Researcher: The target is a polymerase beta nucleotidyltransferase domain-containing protein from Coriobacteriia: MLTIEDIAEALREAVAPYDVRAGYLFGSFARGEEERQSDVDVRLECGHDVNYSDLLSMQELLEERLGRSVEIVTNPPEFMRPAFRKRIQQDEVLLYETA

The starting nanobody, numbered sequentially along its chain, is: EVQLVESGGGLVQPGGSLRLSCAASGFTFSIYNMGWFRQAPGQEREFVALINVVFNRPDYSDSAKGRFTISRDNAKNTVYLQMNSLKPEDTGVYFCAADLEGYVRLRPERFEYWGQGTQVTVSS

In silico complex, binder last:
């Protein structure tokens, strides 16, 4: 059974080479509603020099480590569609943050 | 009403250049990730270029790197695709698209708004 602690540890490893400042779990895992095949949903706050190929590398490592599909979003919640932003605000669990 | 309107397509010889424009209206342009996709007949839409609101550098598909440049002008609510060194395999309909969440997997279904497309034909 994949736990939030497992996800957080995998995330720390995947983002370590990059300027990622914070990472949040959302979606079914954050709500405790996950099923066997549920995606892992993560929002990352990245420095401006992080790019698409970096994010693909992080996503691939996460999927390899966690054995399931991982979705990453990068836009700040205030830019997101209201329904998506509301869900994020209700669900988010902090997984990773730099000092 | 949200609208994305592409222009600048046309017929060009191999090695030539085109500049596509996408004029946006009906939404707050500056907070959207803007991208270009293309589609040849009988093929799926494929990613070409993206300019993200968070990151300093645009992203490109492997086929676009070194030949295409995406840029945006927030004052004009317009995104551009400068296409140089065009090849016959660049032929297709080019679509402007807009996304608010910044999904890493750049699948067409993640983009909320789409233009009608502009035809680019590269042939001798």
């Amino acid at each position: 059974m994949l736990t939030i602690e497992d996800i957080a540890e995998a995330l720390r490893e995947a983002v370590a080479p990059y300027d990622v400042r914070a990472g949040y779990l959302f979606g079914s895992f954050a709500r405790g509603e996950e099923e066997r095949q549920s995606d892992v949903d993560v929002r990352l706050e990245c420095g401006h020099d992080v790019n698409y190929s970096d994010l693909l590398s992080m996503q691939e490592l996460l999927e390899e480590r966690l054995g399931r599909s991982v979705e990453i979003v990068t836009n700040p919640p205030e830019f997101m569609r209201p329904a998506f932003r509301k869900r994020i605000q209700q669900d988010e669990v902090l997984l990773y943050e730099t000092a | 009403e949200v609208q994305l309107v592409e222009s600048g397509g046309g017929l060009v010889q191999p090695g030539g250049s085109l500049r596509l424009s996408c004029a946006a209206s009906g939404f707050t342009f500056s907070i959207y990730n803007m991208g270009w996709f293309r589609q040849a007949p009988g093929q799926e839409r494929e990613f070409v270029a993206l300019i993200n609101v968070v990151f300093n550098r645009p992203d490109y598909s492997d086929s676009a790197k070194g030949r295409f440049t995406i840029s945006r002008d927030n004052a004009k609510n317009t995104v551009y695709l400068q296409m140089n060194s065009l090849k016959p395999e660049d032929t297709g309909v080019y679509f402007c698209a807009a996304d608010l969440e910044g999904y890493v997997r750049l699948r067409p279904e993640r983009f909320e708004y789409w233009g009608q497309g502009t035809q680019v034909t590269v042939s001798s």

Modeller: Every structure and outcome here is a computed prediction, with no lab measurement behind it.

Researcher: The first trial is R57N in the binder's CDR2, where the arginine rests against target N51. How is its predicted effect on affinity classified?

Modeller: As affinity-enhancing, so this variant becomes the current lead. N57 makes no lasting contact with the target, and the contacts don't explain the gain.

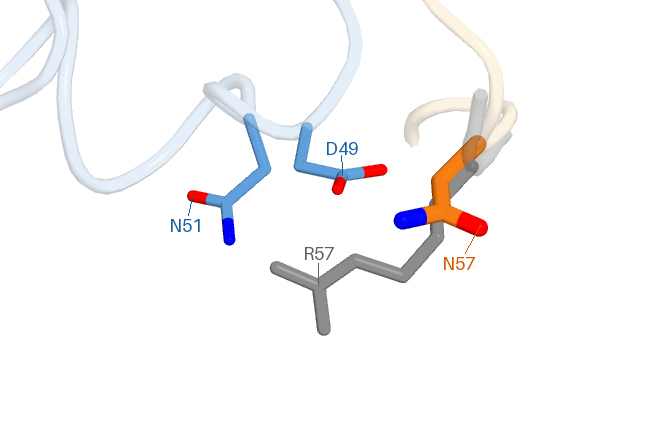
R57N is shown near target D49 and N51, with the old side chain gray, the new one orange and the target's residues blue. These views use one predicted model apiece and draw its polar contacts as dashes; the text follows the consensus of the predictions, so the two can differ.

Researcher: Binder N56 lies against target H48, pairs backbone to backbone with it, and hydrogen-bonds to target D49. Does N56S make a weaker binder?

Modeller: Yes, it is predicted to be weaker, so N56 stays. Serine keeps the backbone pairing but loses the packing and the bond to D49, probably because it is too short. Binder R105 also loses its salt bridge to target E71.

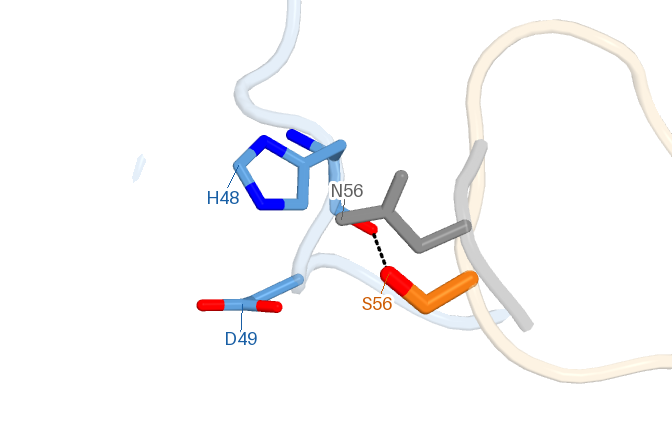
N56S is shown with target H48 and D49.

Researcher: In CDR3, G102 hydrogen-bonds through its backbone to target T74. Does G102L strengthen the binder's hold?

Modeller: No, predicted binding gets far weaker, and the glycine is kept. No reliable bound arrangement emerges, so there are no new contacts to read. A backbone lying this close to the target may leave no room for leucine.

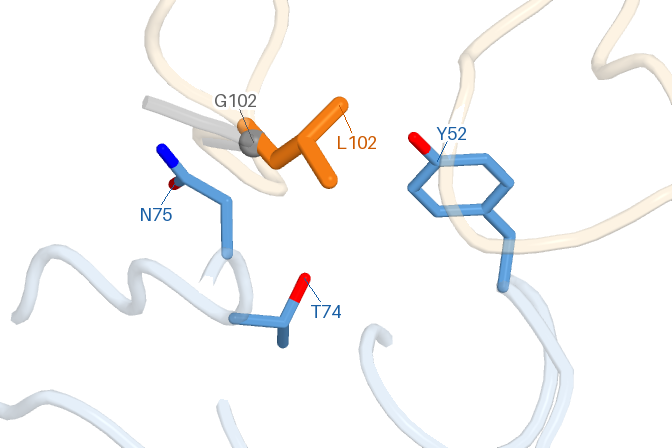
G102L is shown with target Y52, T74 and N75.

Researcher: Binder E101 pairs its backbone with those of target T74 and N75 and packs against target F84. Say whether E101D raises binding.

Modeller: It doesn't; it lowers computed binding and is dropped. Aspartate still meets F84, and it forms a salt bridge with target R81 and a hydrogen bond to that residue's backbone. However, the pairing with T74 and N75 goes, as does binder N33's bond to N75. The shorter side chain may reach R81 only by pulling the loop out of register.

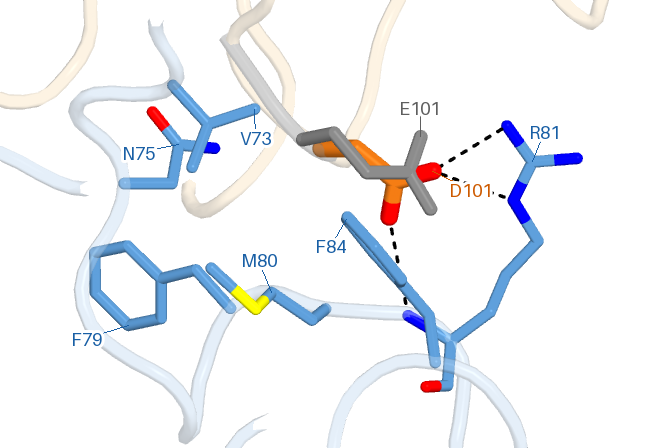
E101D is shown with target residues including N75, R81 and F84.

Researcher: N33 in CDR1 hydrogen-bonds to target N75 in the current lead. What is the verdict on N33T?

Modeller: Detrimental in the prediction, so it is set aside. Threonine only grazes target Y52, and the binder shifts on the target. Binder L100 loses its backbone bond to N75, and binder E101 loses its pairing with target T74 and N75. Asparagine may help seat CDR3 on this stretch.

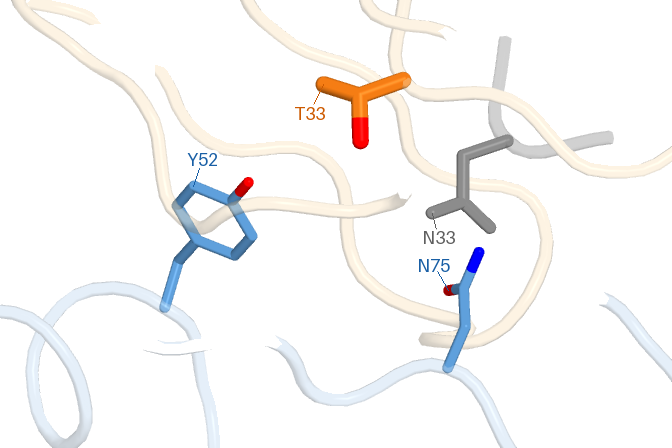
N33T is shown with target Y52 and N75.

Researcher: Also in CDR1, I31 leans on target F79. Does I31Y leave the target bound more firmly than the current lead does?

Modeller: Yes, more firmly as modelled, and I31Y joins R57N in the current lead. Tyrosine packs against the same F79, and its ring plausibly suits that aromatic partner better. The gain comes even though binder D59 loses its hydrogen bond to the backbone of target Y52.

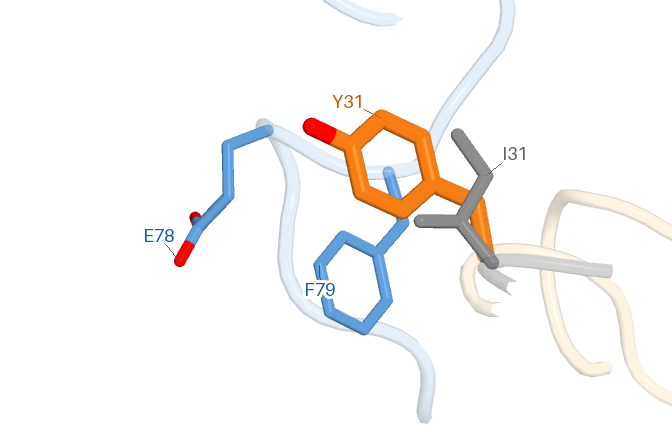
I31Y is shown with target E78 and F79.

Researcher: Y103 in CDR3 sits against target V73. Is Y103T affinity-enhancing, affinity-reducing or neutral?

Modeller: It is predicted to be strongly affinity-reducing, so tyrosine remains. The variant cannot be placed on the target with confidence. A small, branched threonine probably cannot cover V73 as the broad ring does.

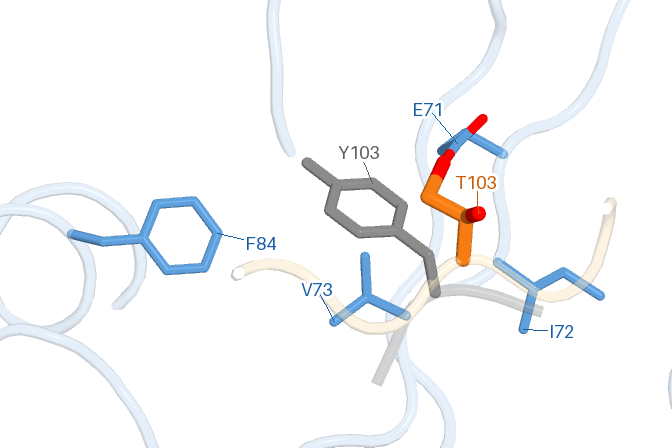
Y103T is shown with target E71, I72, V73 and F84.

Researcher: Further along CDR3, L106 packs against target Y52. Does L106Y weaken binding?

Modeller: Yes, modelled binding is weaker, and leucine stays. The new ring still meets Y52, while binder E101 loses a hydrogen bond to the backbone of target R81. The extra bulk may disturb the loop, though the local contacts give no clear cause.

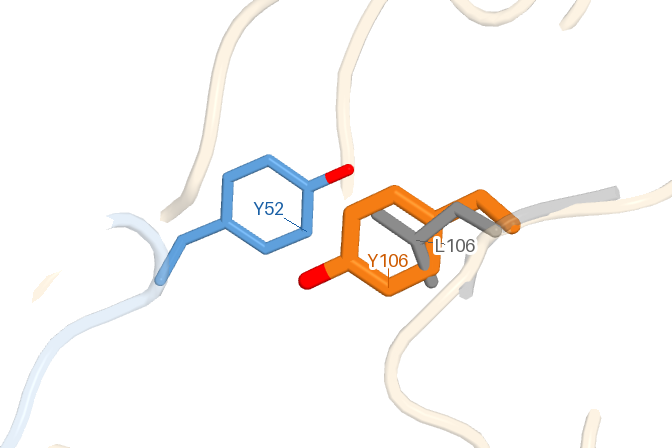
L106Y is shown with target Y52.

Researcher: G102A returns to the binder glycine whose backbone bonds to target T74. Does alanine strengthen the hold?

Modeller: No, binding is expected to be far weaker, and G102 is retained. As with leucine, no dependable complex is predicted. Since even a methyl group is costly, the position likely needs either the close approach or the backbone angles that glycine allows.

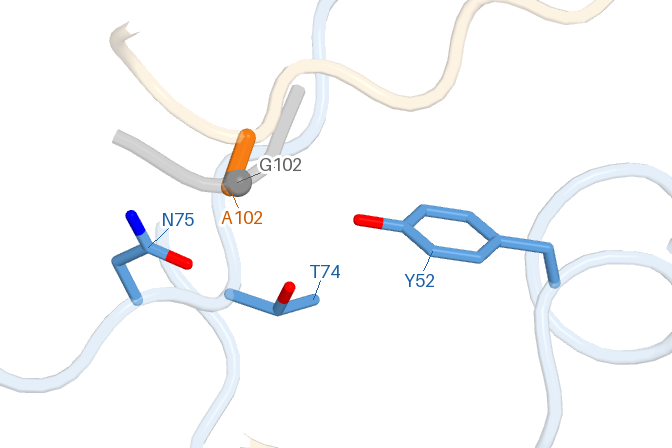
G102A is shown with target Y52, T74 and N75.

Researcher: L100 in CDR3 lies against target M80 and R81, and its backbone bonds to target N75. Say whether L100R raises binding.

Modeller: It does, by a large predicted margin, and L100R enters the current lead. Arginine keeps those contacts and adds hydrogen bonds to the backbone of target F79 and M80. Its long stem probably stands in for leucine while its tip reaches backbone carbonyls. Elsewhere, binder E101 gains packing against R81 but loses its pairing with target T74, and binder V104 loses contact with target L56.

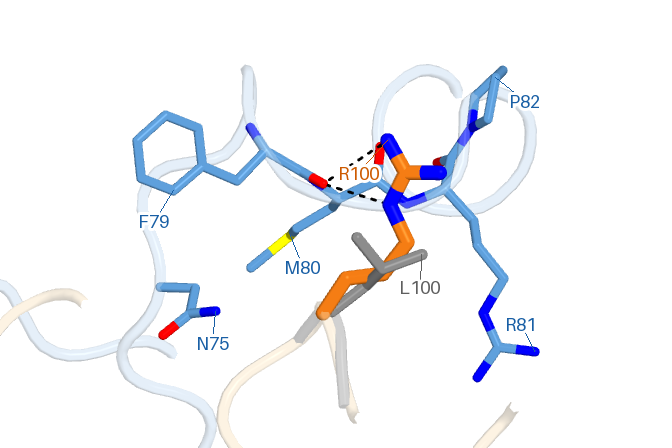
L100R is shown with target N75, F79, M80, R81 and P82.

Researcher: Y103E puts an acid in place of the binder ring that covers target V73. What is the verdict?

Modeller: Severely detrimental to predicted binding, so the current lead stands. The glutamate lands near target E71, where like charges would repel, although binder V104 regains target L56. Repulsion is probably only part of the cost, since uncharged threonine also fares badly here.

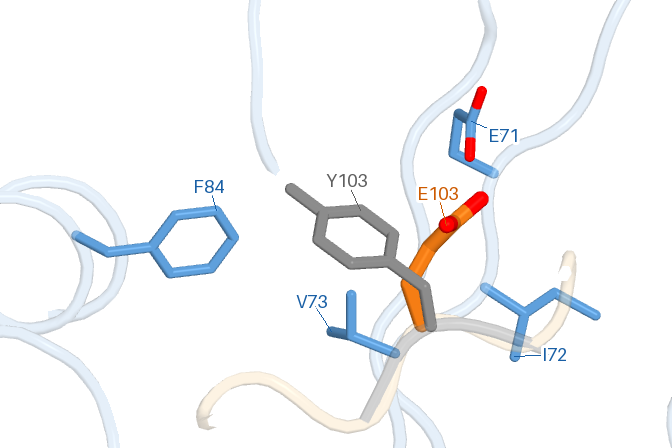
Y103E is shown with target E71, I72, V73 and F84.

Researcher: Binder V104 nestles against target L55 and I72 and pairs with the backbone of I72. Is the target held more firmly with V104N?

Modeller: No, less firmly in the prediction, so valine stays. Asparagine keeps those contacts and adds hydrogen bonds to target Q59 and the I72 backbone. Binder R105 gains bonds to target S69 and the V70 backbone, while binder F55 comes away from target H48. The new bonds may not repay the cost of stripping water from an amide in a hydrophobic patch.

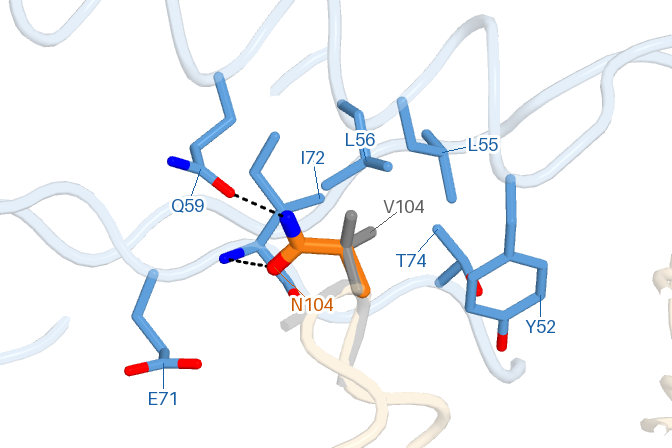
V104N is shown with target residues including L55, L56, Q59 and I72.

Researcher: Y103G removes the binder side chain over target V73 altogether. How would you classify it?

Modeller: As sharply affinity-reducing in the model, and it is not kept. Glycine only brushes target I72 and V73. Binder E101 recovers its pairing with target T74 but loses its bond to the backbone of target R81. Threonine, glutamate and glycine all lack the large ring, which suggests that its packing is what matters.

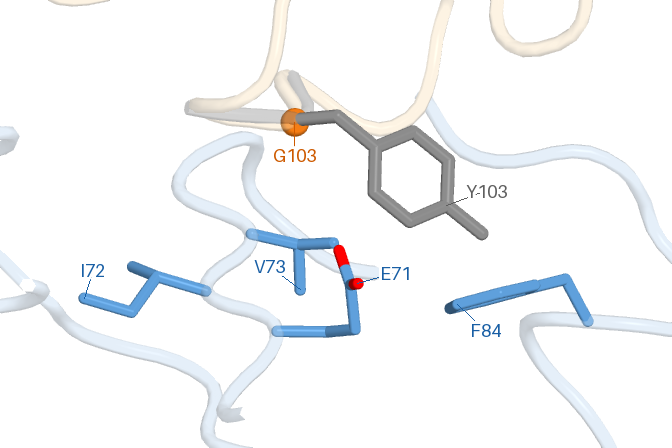
Y103G is shown with target E71, I72, V73 and F84.

Researcher: In the current lead, binder N33 now only skims target N75. Does N33T make a weaker binder in this setting?

Modeller: Yes, it is again predicted to be weaker, so N33 remains. Threonine skims N75 too, and binder R105 gains a bond to the backbone of target V70. These contacts don't account for the loss, though both N33T trials would fit a role for asparagine in supporting the binding loops.

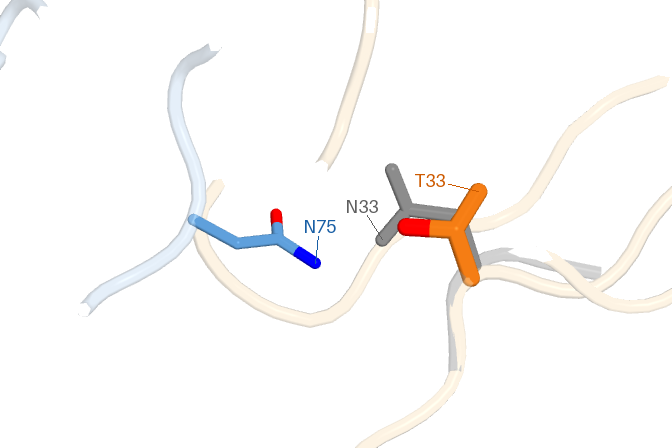
N33T is shown with target N75.

Researcher: R110 in CDR3 forms a salt bridge with target E71. Does R110G tighten the binder's grip?

Modeller: No, computed binding gets weaker, and arginine is kept. Glycine has no persistent contact with the target. Losing the charge pair is the likely cause, and a more flexible loop may add to it.

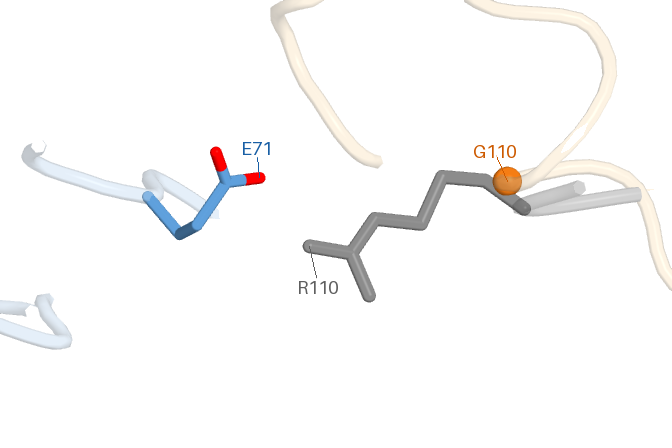
R110G is shown with target E71.

Researcher: The binder's N52, in CDR2, makes only glancing contact with target T74 and N75. Say whether N52R raises binding.

Modeller: It does in the prediction, and the edit is carried forward. Arginine itself only brushes target Y52, L55 and T74. Around it, binder framework residue F47 now meets target Y52, binder V54 meets target P76, and binder V104 regains target L56. The benefit may therefore be indirect, through a snugger fit of other residues.

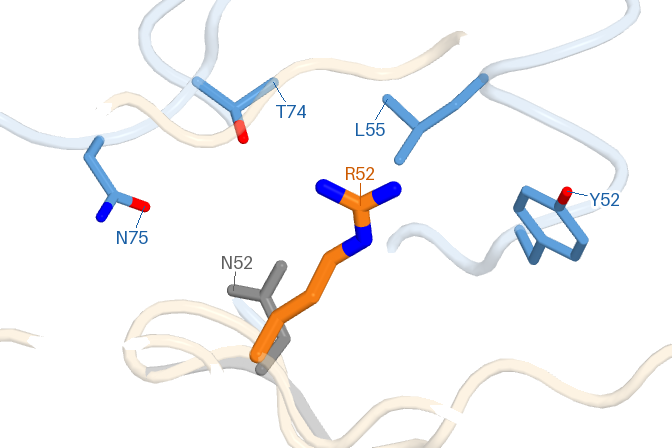
Binder edit N52R is shown with target Y52, L55, T74 and N75.

Researcher: Which design is best overall?

Modeller: The one carrying I31Y, N52R, R57N and L100R. It is predicted to bind far better than the start, and its interface is modelled with confidence. Its sequence is: EVQLVESGGGLVQPGGSLRLSCAASGFTFSYYNMGWFRQAPGQEREFVALIRVVFNNPDYSDSAKGRFTISRDNAKNTVYLQMNSLKPEDTGVYFCAADREGYVRLRPERFEYWGQGTQVTVSS

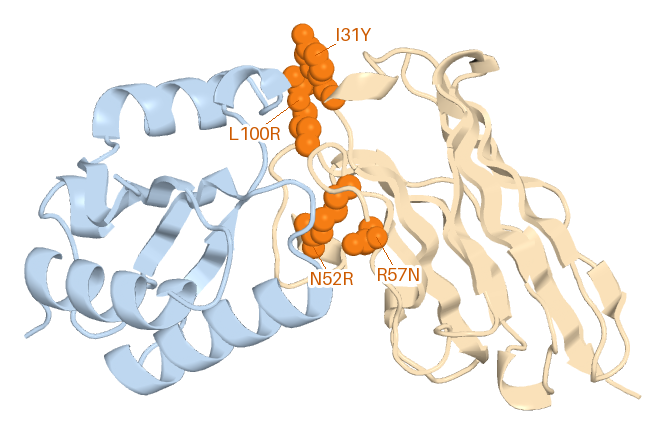
The whole final complex is shown with the target pale blue, the binder pale orange and the side chains that differ from the start as orange spheres.

Researcher: What does this target want from a binder?

Modeller: The predictions favor a CDR3 whose backbone pairs with target I72, T74 and N75. That calls for glutamate at binder position 101, glycine at 102, a large ring such as tyrosine at 103 over target V73, and a compact hydrophobic residue at 104. Charged residues flank this core. Binder R100 reaches the backbone of target F79 and M80, binder E101 and E112 pair with target R81, and binder R105, R107 and R110 meet target E71, with R105 also reaching target E63.

Outside CDR3, they favor tyrosine at 31, which joins binder V53 against target F79, and asparagine at 56 for target H48 and D49. Binder F55 packs against target C46, H48, V50, L55 and T74, though no trial varies it. Target Y52 is covered by binder F47, D59 and CDR3's L106. Arginine at binder position 52 and asparagine at 33 and 57 are also preferred, for reasons the direct contacts leave unclear.

Above all, the predictions argue against adding a side chain at binder position 102 or giving up the ring at 103. They also disfavor shortening 56 or 101, putting threonine at 33, a polar amide at 104 or tyrosine at 106, and removing the arginine at 110.